Client: What is the target?

Consultant: A bacterial Zn-ribbon-containing protein, possibly just one domain of it. The site is mostly helical, with flanking loops, and mixes hydrophobic and charged side chains.

Client: The target sequence is: MKTLGSFINKKTLSRGVVIDQQSVFYVFQIVIKDEYGRQGLENIVPISFRDRKIFLKTGSSFWENEILLKRKQIVAKINKEIGGEEIMDVVISQ

Our starting 86-residue minibinder is: DQERAADELLEREGPALIARARREMGEDLEVDDEELREDLQEALRVAMSFHIRRQGPEIDPRARAQIAAIALRLLKLEIRARRRAQ

Folding the sequences together gives this model.
């Protein structure tokens, strides 16, 4: 993630601030690691953040089903760790 | 400005926050202080980013305390998550 993962410039802070994807991914990855360990981290990969949704890719149908089963819990934990209602959903992409 | 504010908070509060994290998580952490400082720097940047989005860019003493508290919680979660991944 070349441009957004390495540096967030002042434009994102001044007007029309959008929640930066790097910060959202940071919290997402910690939550997944805490919940599922290394296997979860390797098999549940965030690919984009838009419209207050985290789009992610899974390594198998097992992990797809796990995410679908726990969607609301995962969203709630991320928002709790952020301290606000910033994330609406997680969505599995192809 | 935002990055500068986070860096200033790291300089001011960082050693105390790291010491608090070690005290609360136990002395058997396999992470050295340099790695914890890097983790805390990122946690502060993230906490600052979300605070500013919700409450605006003004970083007064109350905001600093709130941001530090969020950053400490994120740091402790990272330490716990890392242990479980090992």
């Amino acid at each position: 993630m070349k441009t957004l993962g390495s540096f967030i410039n002042k434009k994102t802070l001044s007007r029309g601030v959008v929640i930066d994807q790097q910060s959202v991914f940071y919290v997402f990855q910690i939550v997944i690691k805490d919940e599922y360990g290394r296997q979860g981290l390797e098999n549940i990969v965030p690919i984009s953040f838009r419209d207050r949704k985290i789009f992610l890719k899974t390594g198998s149908s097992f992990w797809e089903n796990e995410i679908l089963l726990k969607r609301k819990q995962i969203v709630a934990k991320i928002n709790k760790e952020i301290g606000g209602e910033e994330i609406m959903d997680v969505v599995i992409s192809q | 400005d935002q990055e500068r504010a986070a860096d200033e908070l790291l300089e001011r509060e960082g050693p105390a926050l790291i010491a608090r994290a070690r005290r609360e998580m136990g002395e058997d952490l396999e992470v050295d202080d340099e790695e914890l400082r890097e983790d805390l720097q990122e946690a502060l940047r993230v906490a600052m980013s979300f605070h500013i989005r919700r409450q605006g860019p003004e970083i007064d003493p109350r905001a600093r305390a709130q941001i530090a508290a969020i950053a400490l919680r994120l740091l402790k979660l990272e330490i716990r998550a890392r242990r479980r991944a090992q």

Consultant: It meets the site with its second and third helices. All structures and effects here are computed, not measured. Each candidate is compared with the parent, the best design so far.

Client: Say we put Glu42→Leu + Arg45→Asn + Arg73→Tyr into the binder. Gain, loss or no real change?

Consultant: A large predicted loss, with no reliable pose. In the parent, Glu42 rests against target Tyr26, Arg45 has no stable partner, and Arg73 bonds to the backbone of target Lys80 and Glu81 while pairing with Glu81's charge. Losing that arginine may matter, but the three substitutions cannot be separated.

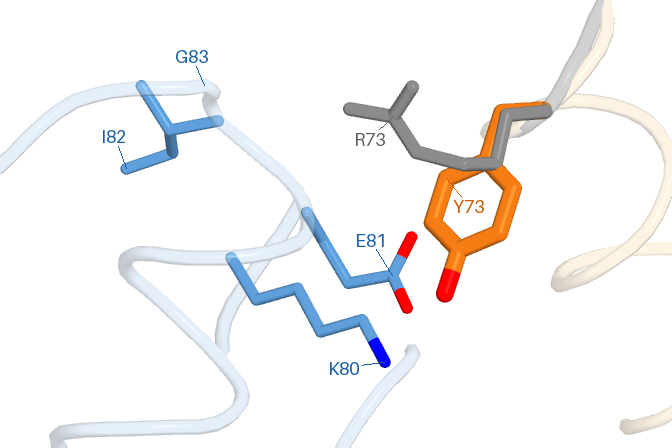
Arg73→Tyr overlaid on the parent's pose near target Lys80 and Glu81, with the old side chain gray, the new orange and target residues blue. Dashes in these pictures mark polar contacts in a single prediction; the text follows the consensus of the predictions, so the two can differ.

Client: How does Glu42→Met alter recognition?

Consultant: Predicted recognition improves, making this the parent. Both residues lie against target Tyr26, but uncharged, flexible methionine probably suits an aromatic ring better.

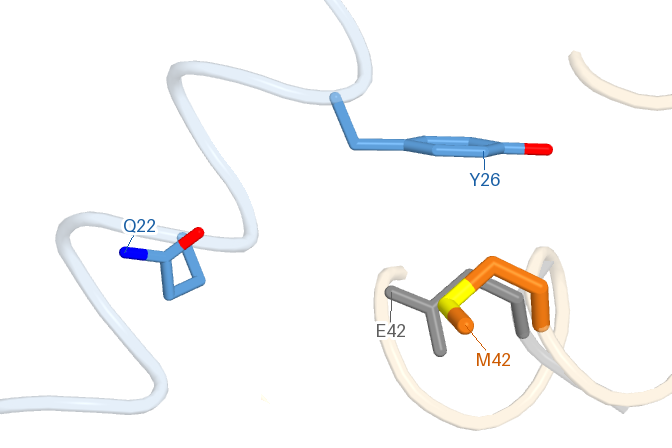
Glu42→Met beside target Gln22 and Tyr26.

Client: Following Arg53→Ser, how does the binder compare with the parent?

Consultant: It is predicted to bind better, so we keep serine. The arginine leans on target Asp20, whereas serine contacts Ile19. A shorter side chain may fit more easily against this loop.

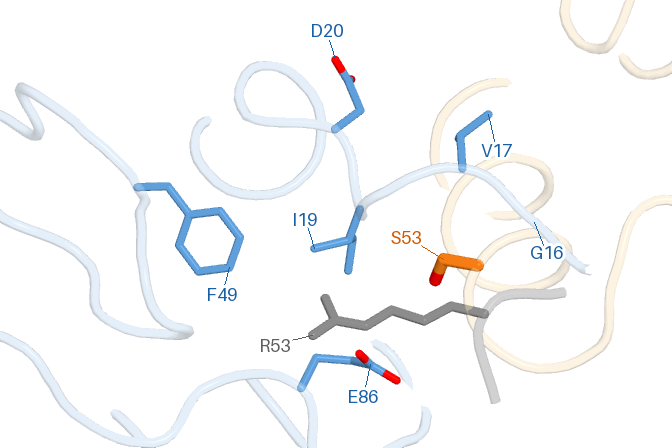
Arg53→Ser near target Val17, Ile19 and Asp20.

Client: Would Arg54→Phe bring a gain or a loss?

Consultant: A large predicted loss, leaving the pose uncertain. At the end of helix 2, Arg54 forms a salt bridge with target Glu86 and a hydrogen bond to the Ile82 backbone. Phenylalanine can supply neither, which likely explains it.

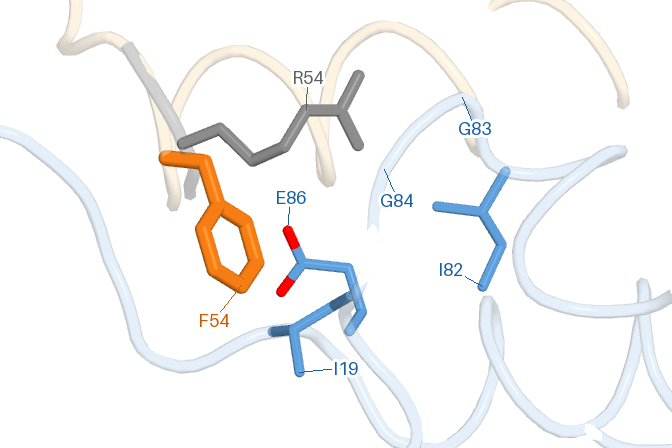
Arg54→Phe overlaid on the parent's pose near target Ile82 and Glu86.

Client: What does Arg73→Val + Arg80→Glu + Ala81→Ser do to recognition?

Consultant: It worsens sharply in the prediction, and no convincing pose emerges. Arg73's bonds are given up, Arg80's salt bridge partner, target Asp34, would face a like charge, and Ala81 turns polar against target Lys33 and Asp34. Any of these could contribute.

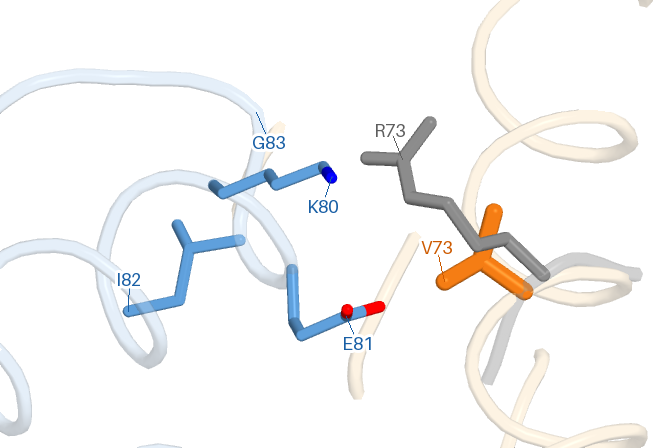
Arg73→Val overlaid on the parent's pose near target Lys80 and Glu81.

Client: With Arg73→Gln alone, how does binding compare?

Consultant: It is predicted to be far worse, again without a dependable pose. This isolates position 73. Glutamine can donate hydrogen bonds, so arginine's reach and charge seem to matter around target Lys80 and Glu81, where a helix end exposes backbone carbonyls.

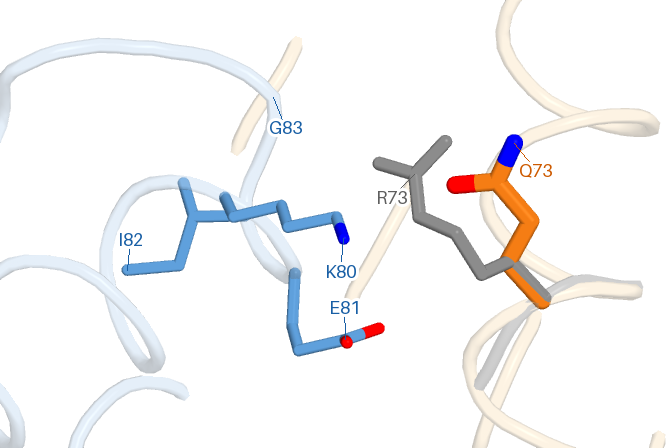
Arg73→Gln overlaid on the parent's pose near target Lys80 and Glu81.

Client: Say we introduce Ala43→Pro + Ser49→Asn + Glu78→Ala. Gain or loss?

Consultant: A predicted gain, and all three carry forward. Pro43 settles against target Tyr26, which alanine only grazes. Asn49 reaches beyond serine to touch target Ile19 and bond to the Asp20 backbone. Ala78 keeps contact with target Ile30 but gives up the salt bridge to Lys33. Binder Ile52 and Leu74 also pick up target Val17 and Val27, respectively. Closer packing may be responsible, though no single substitution earns the credit.

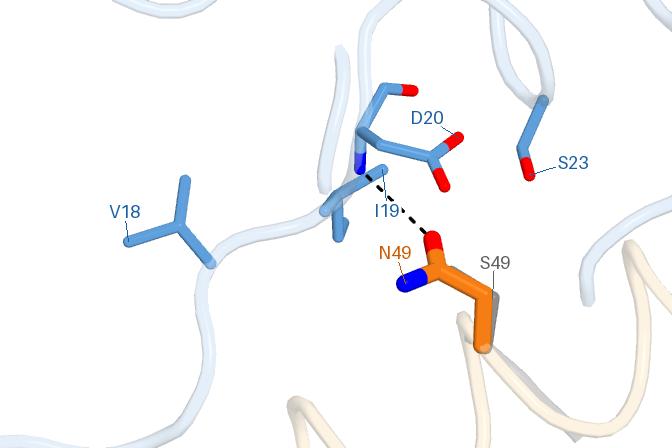
Ser49→Asn beside target Ile19, Asp20 and Ser23.

Client: How does Leu77→Gln affect recognition?

Consultant: Predicted recognition is much worse. In helix 3, Leu77 nestles among target Ile30, Asp34 and Glu81, and glutamine loses the Asp34 contact. Despite the acidic neighbours, this spot appears to need a nonpolar side chain.

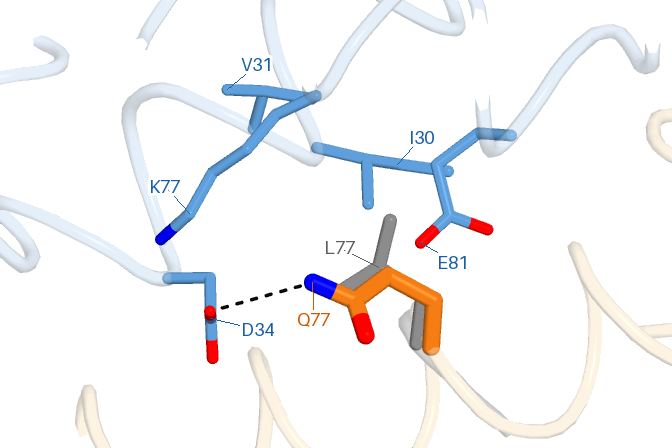
Leu77→Gln among target Ile30, Asp34 and Glu81.

Client: And how does Ile52→Phe + Leu77→Gln + Ala85→Asp compare with the parent?

Consultant: Far worse in modelled binding. Phe52 still touches target Val17, and Asp85 trades packing on target Lys33 and Arg38 for a salt bridge to Lys33. But binder Leu74 and Ala78 lose their hydrophobic contacts, and Arg80 its salt bridge. Gln77 is costly alone, so the other two are hard to judge.

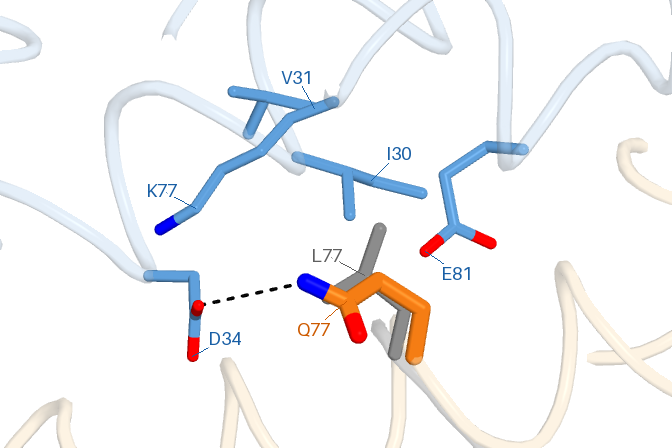
Leu77→Gln in this combination, near target Ile30, Asp34 and Glu81.

Client: Is Phe50→Tyr a gain, a loss or neither?

Consultant: No real change is predicted, so the parent stays. Phe50 contacts target Ile19, Ser23, Val27 and Ile82. Tyrosine keeps Ile82 but shifts toward the Gly83 loop, bonding to its backbone, while binder Arg54 loses its backbone bond. The exchanges may cancel.

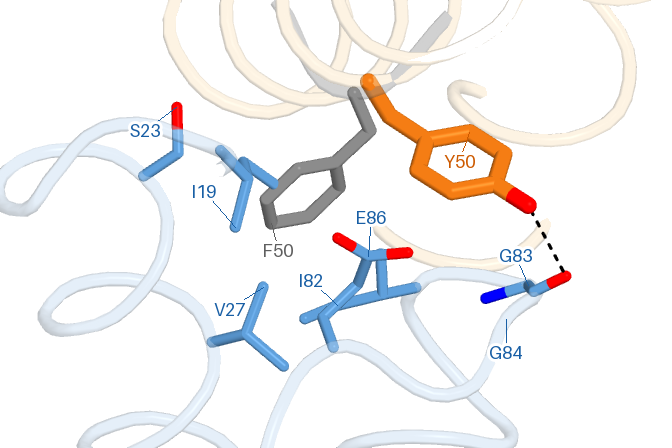
Phe50→Tyr among target Ile19, Val27, Ile82 and Gly83.

Client: What happens to recognition with Val46→His?

Consultant: It is predicted to worsen greatly, with no trustworthy pose. Val46 sits against target Ser23 and Tyr26, where a larger, more polar ring probably does not fit.

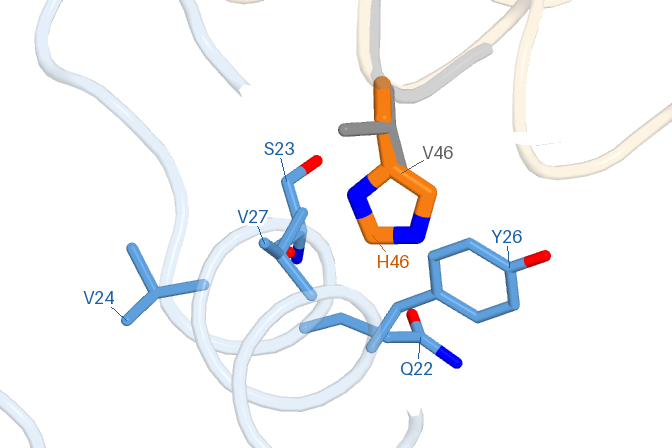
Val46→His overlaid on the parent's pose near target Ser23 and Tyr26.

Client: Following Ala81→Phe, where does the binder stand?

Consultant: Below the parent in predicted binding. Alanine touches target Lys33 and Asp34, phenylalanine only Asp34. Binder Arg84 also loses its bond to the Asp34 backbone, and Ala85 its Lys33 contact, suggesting that the ring pries this end of helix 3 away.

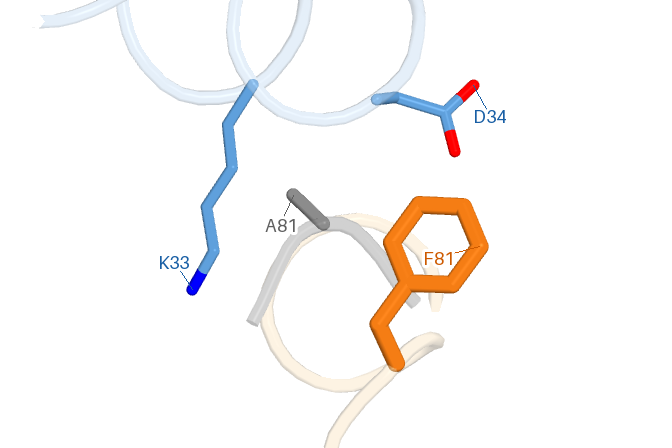
Ala81→Phe near target Lys33 and Asp34, with the parent overlaid on the new pose.

Client: Say we make Leu74→Tyr + Ala81→Val + Arg84→Leu. Gain or loss?

Consultant: A large predicted loss. Tyr74 extends from target Val27 to Tyr26 and Glu81, but Val81 loses target Asp34, and Leu84 gives up arginine's bonds to the backbone of target Asp34 and Glu35. A looser hold around Asp34 is a plausible cause, though the blame cannot be divided.

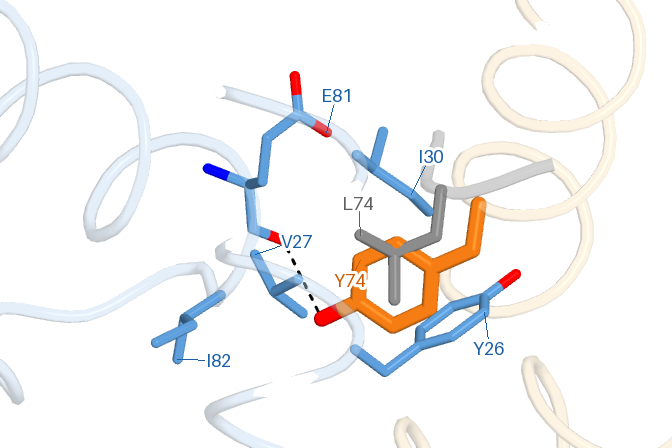
Leu74→Tyr near target Tyr26, Val27 and Glu81.

Client: How does Ser53→Val alter recognition?

Consultant: Predicted recognition is essentially unchanged, and serine stays. Valine adds target Val17 and Val18 to the Ile19 contact, but binder Phe50 loses target Val27 and Arg54 loses its backbone bond, perhaps offsetting that.

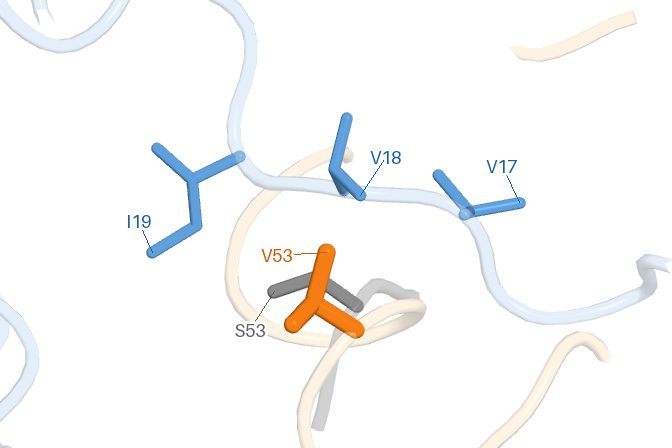
Ser53→Val beside target Val17, Val18 and Ile19.

Client: With Arg82→Lys, how does the binder compare?

Consultant: It is expected to bind comparably, so we retain arginine. Both side chains are positive and only brush target Lys33.

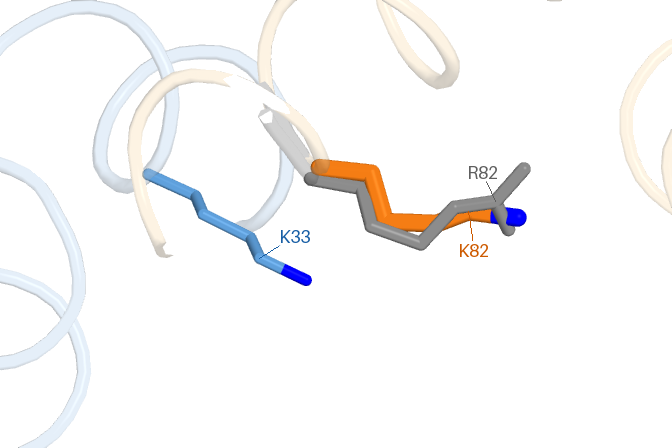
Arg82→Lys near target Lys33.

Client: Would Phe50→Leu + Ile52→Val + Ile70→Lys give a gain or a loss?

Consultant: No real predicted change, so none is kept. Leu50 holds target Ile19 and Ile82 but misses Ser23 and Val27, and Val52 lets go of target Val17. Where Ile70 hardly makes contact, lysine bonds to the backbone of target Glu81 and Ile82, while binder Arg73 loses its bond there. Lysine may be compensating.

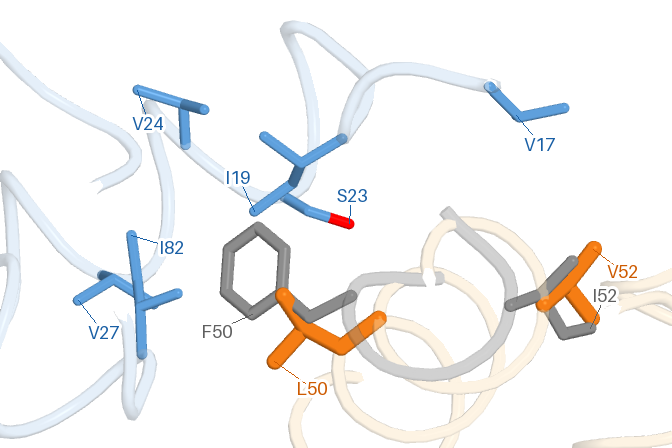
Phe50→Leu + Ile52→Val near target Val17, Ile19, Val27 and Ile82.

Client: Which design is best overall?

Consultant: The one carrying Glu42→Met + Ala43→Pro + Ser49→Asn + Arg53→Ser + Glu78→Ala. It has a confidently modelled interface and is predicted to bind far better than the start.

Its sequence is: DQERAADELLEREGPALIARARREMGEDLEVDDEELREDLQMPLRVAMNFHISRQGPEIDPRARAQIAAIALRLLKLAIRARRRAQ

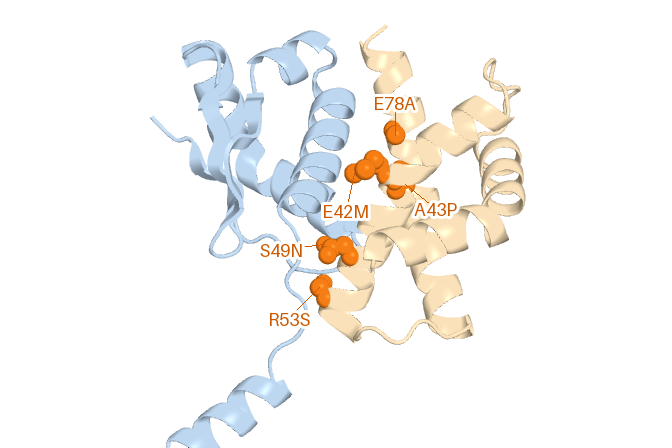
The final complex, with the target pale blue, the binder pale orange and side chains that differ from the start as orange spheres.

Client: So what does this target want from a binder?

Consultant: The predictions favor a nonpolar centre: binder Met42 and compact Val46 against target Tyr26, a large hydrophobic residue at 50 beside target Ile82, and Leu77 against target Ile30. Around it, they favor Arg54 facing target Glu86 and Arg73 facing target Glu81, a short side chain at 53, and alanine at 81. Pro43, Asn49 and Ala78 are supported only as a group, and Arg80 and Arg84, near target Asp34, change only in combinations. Avoid stripping the charge from 54 or 73, making 77 polar, or crowding 46 or 81.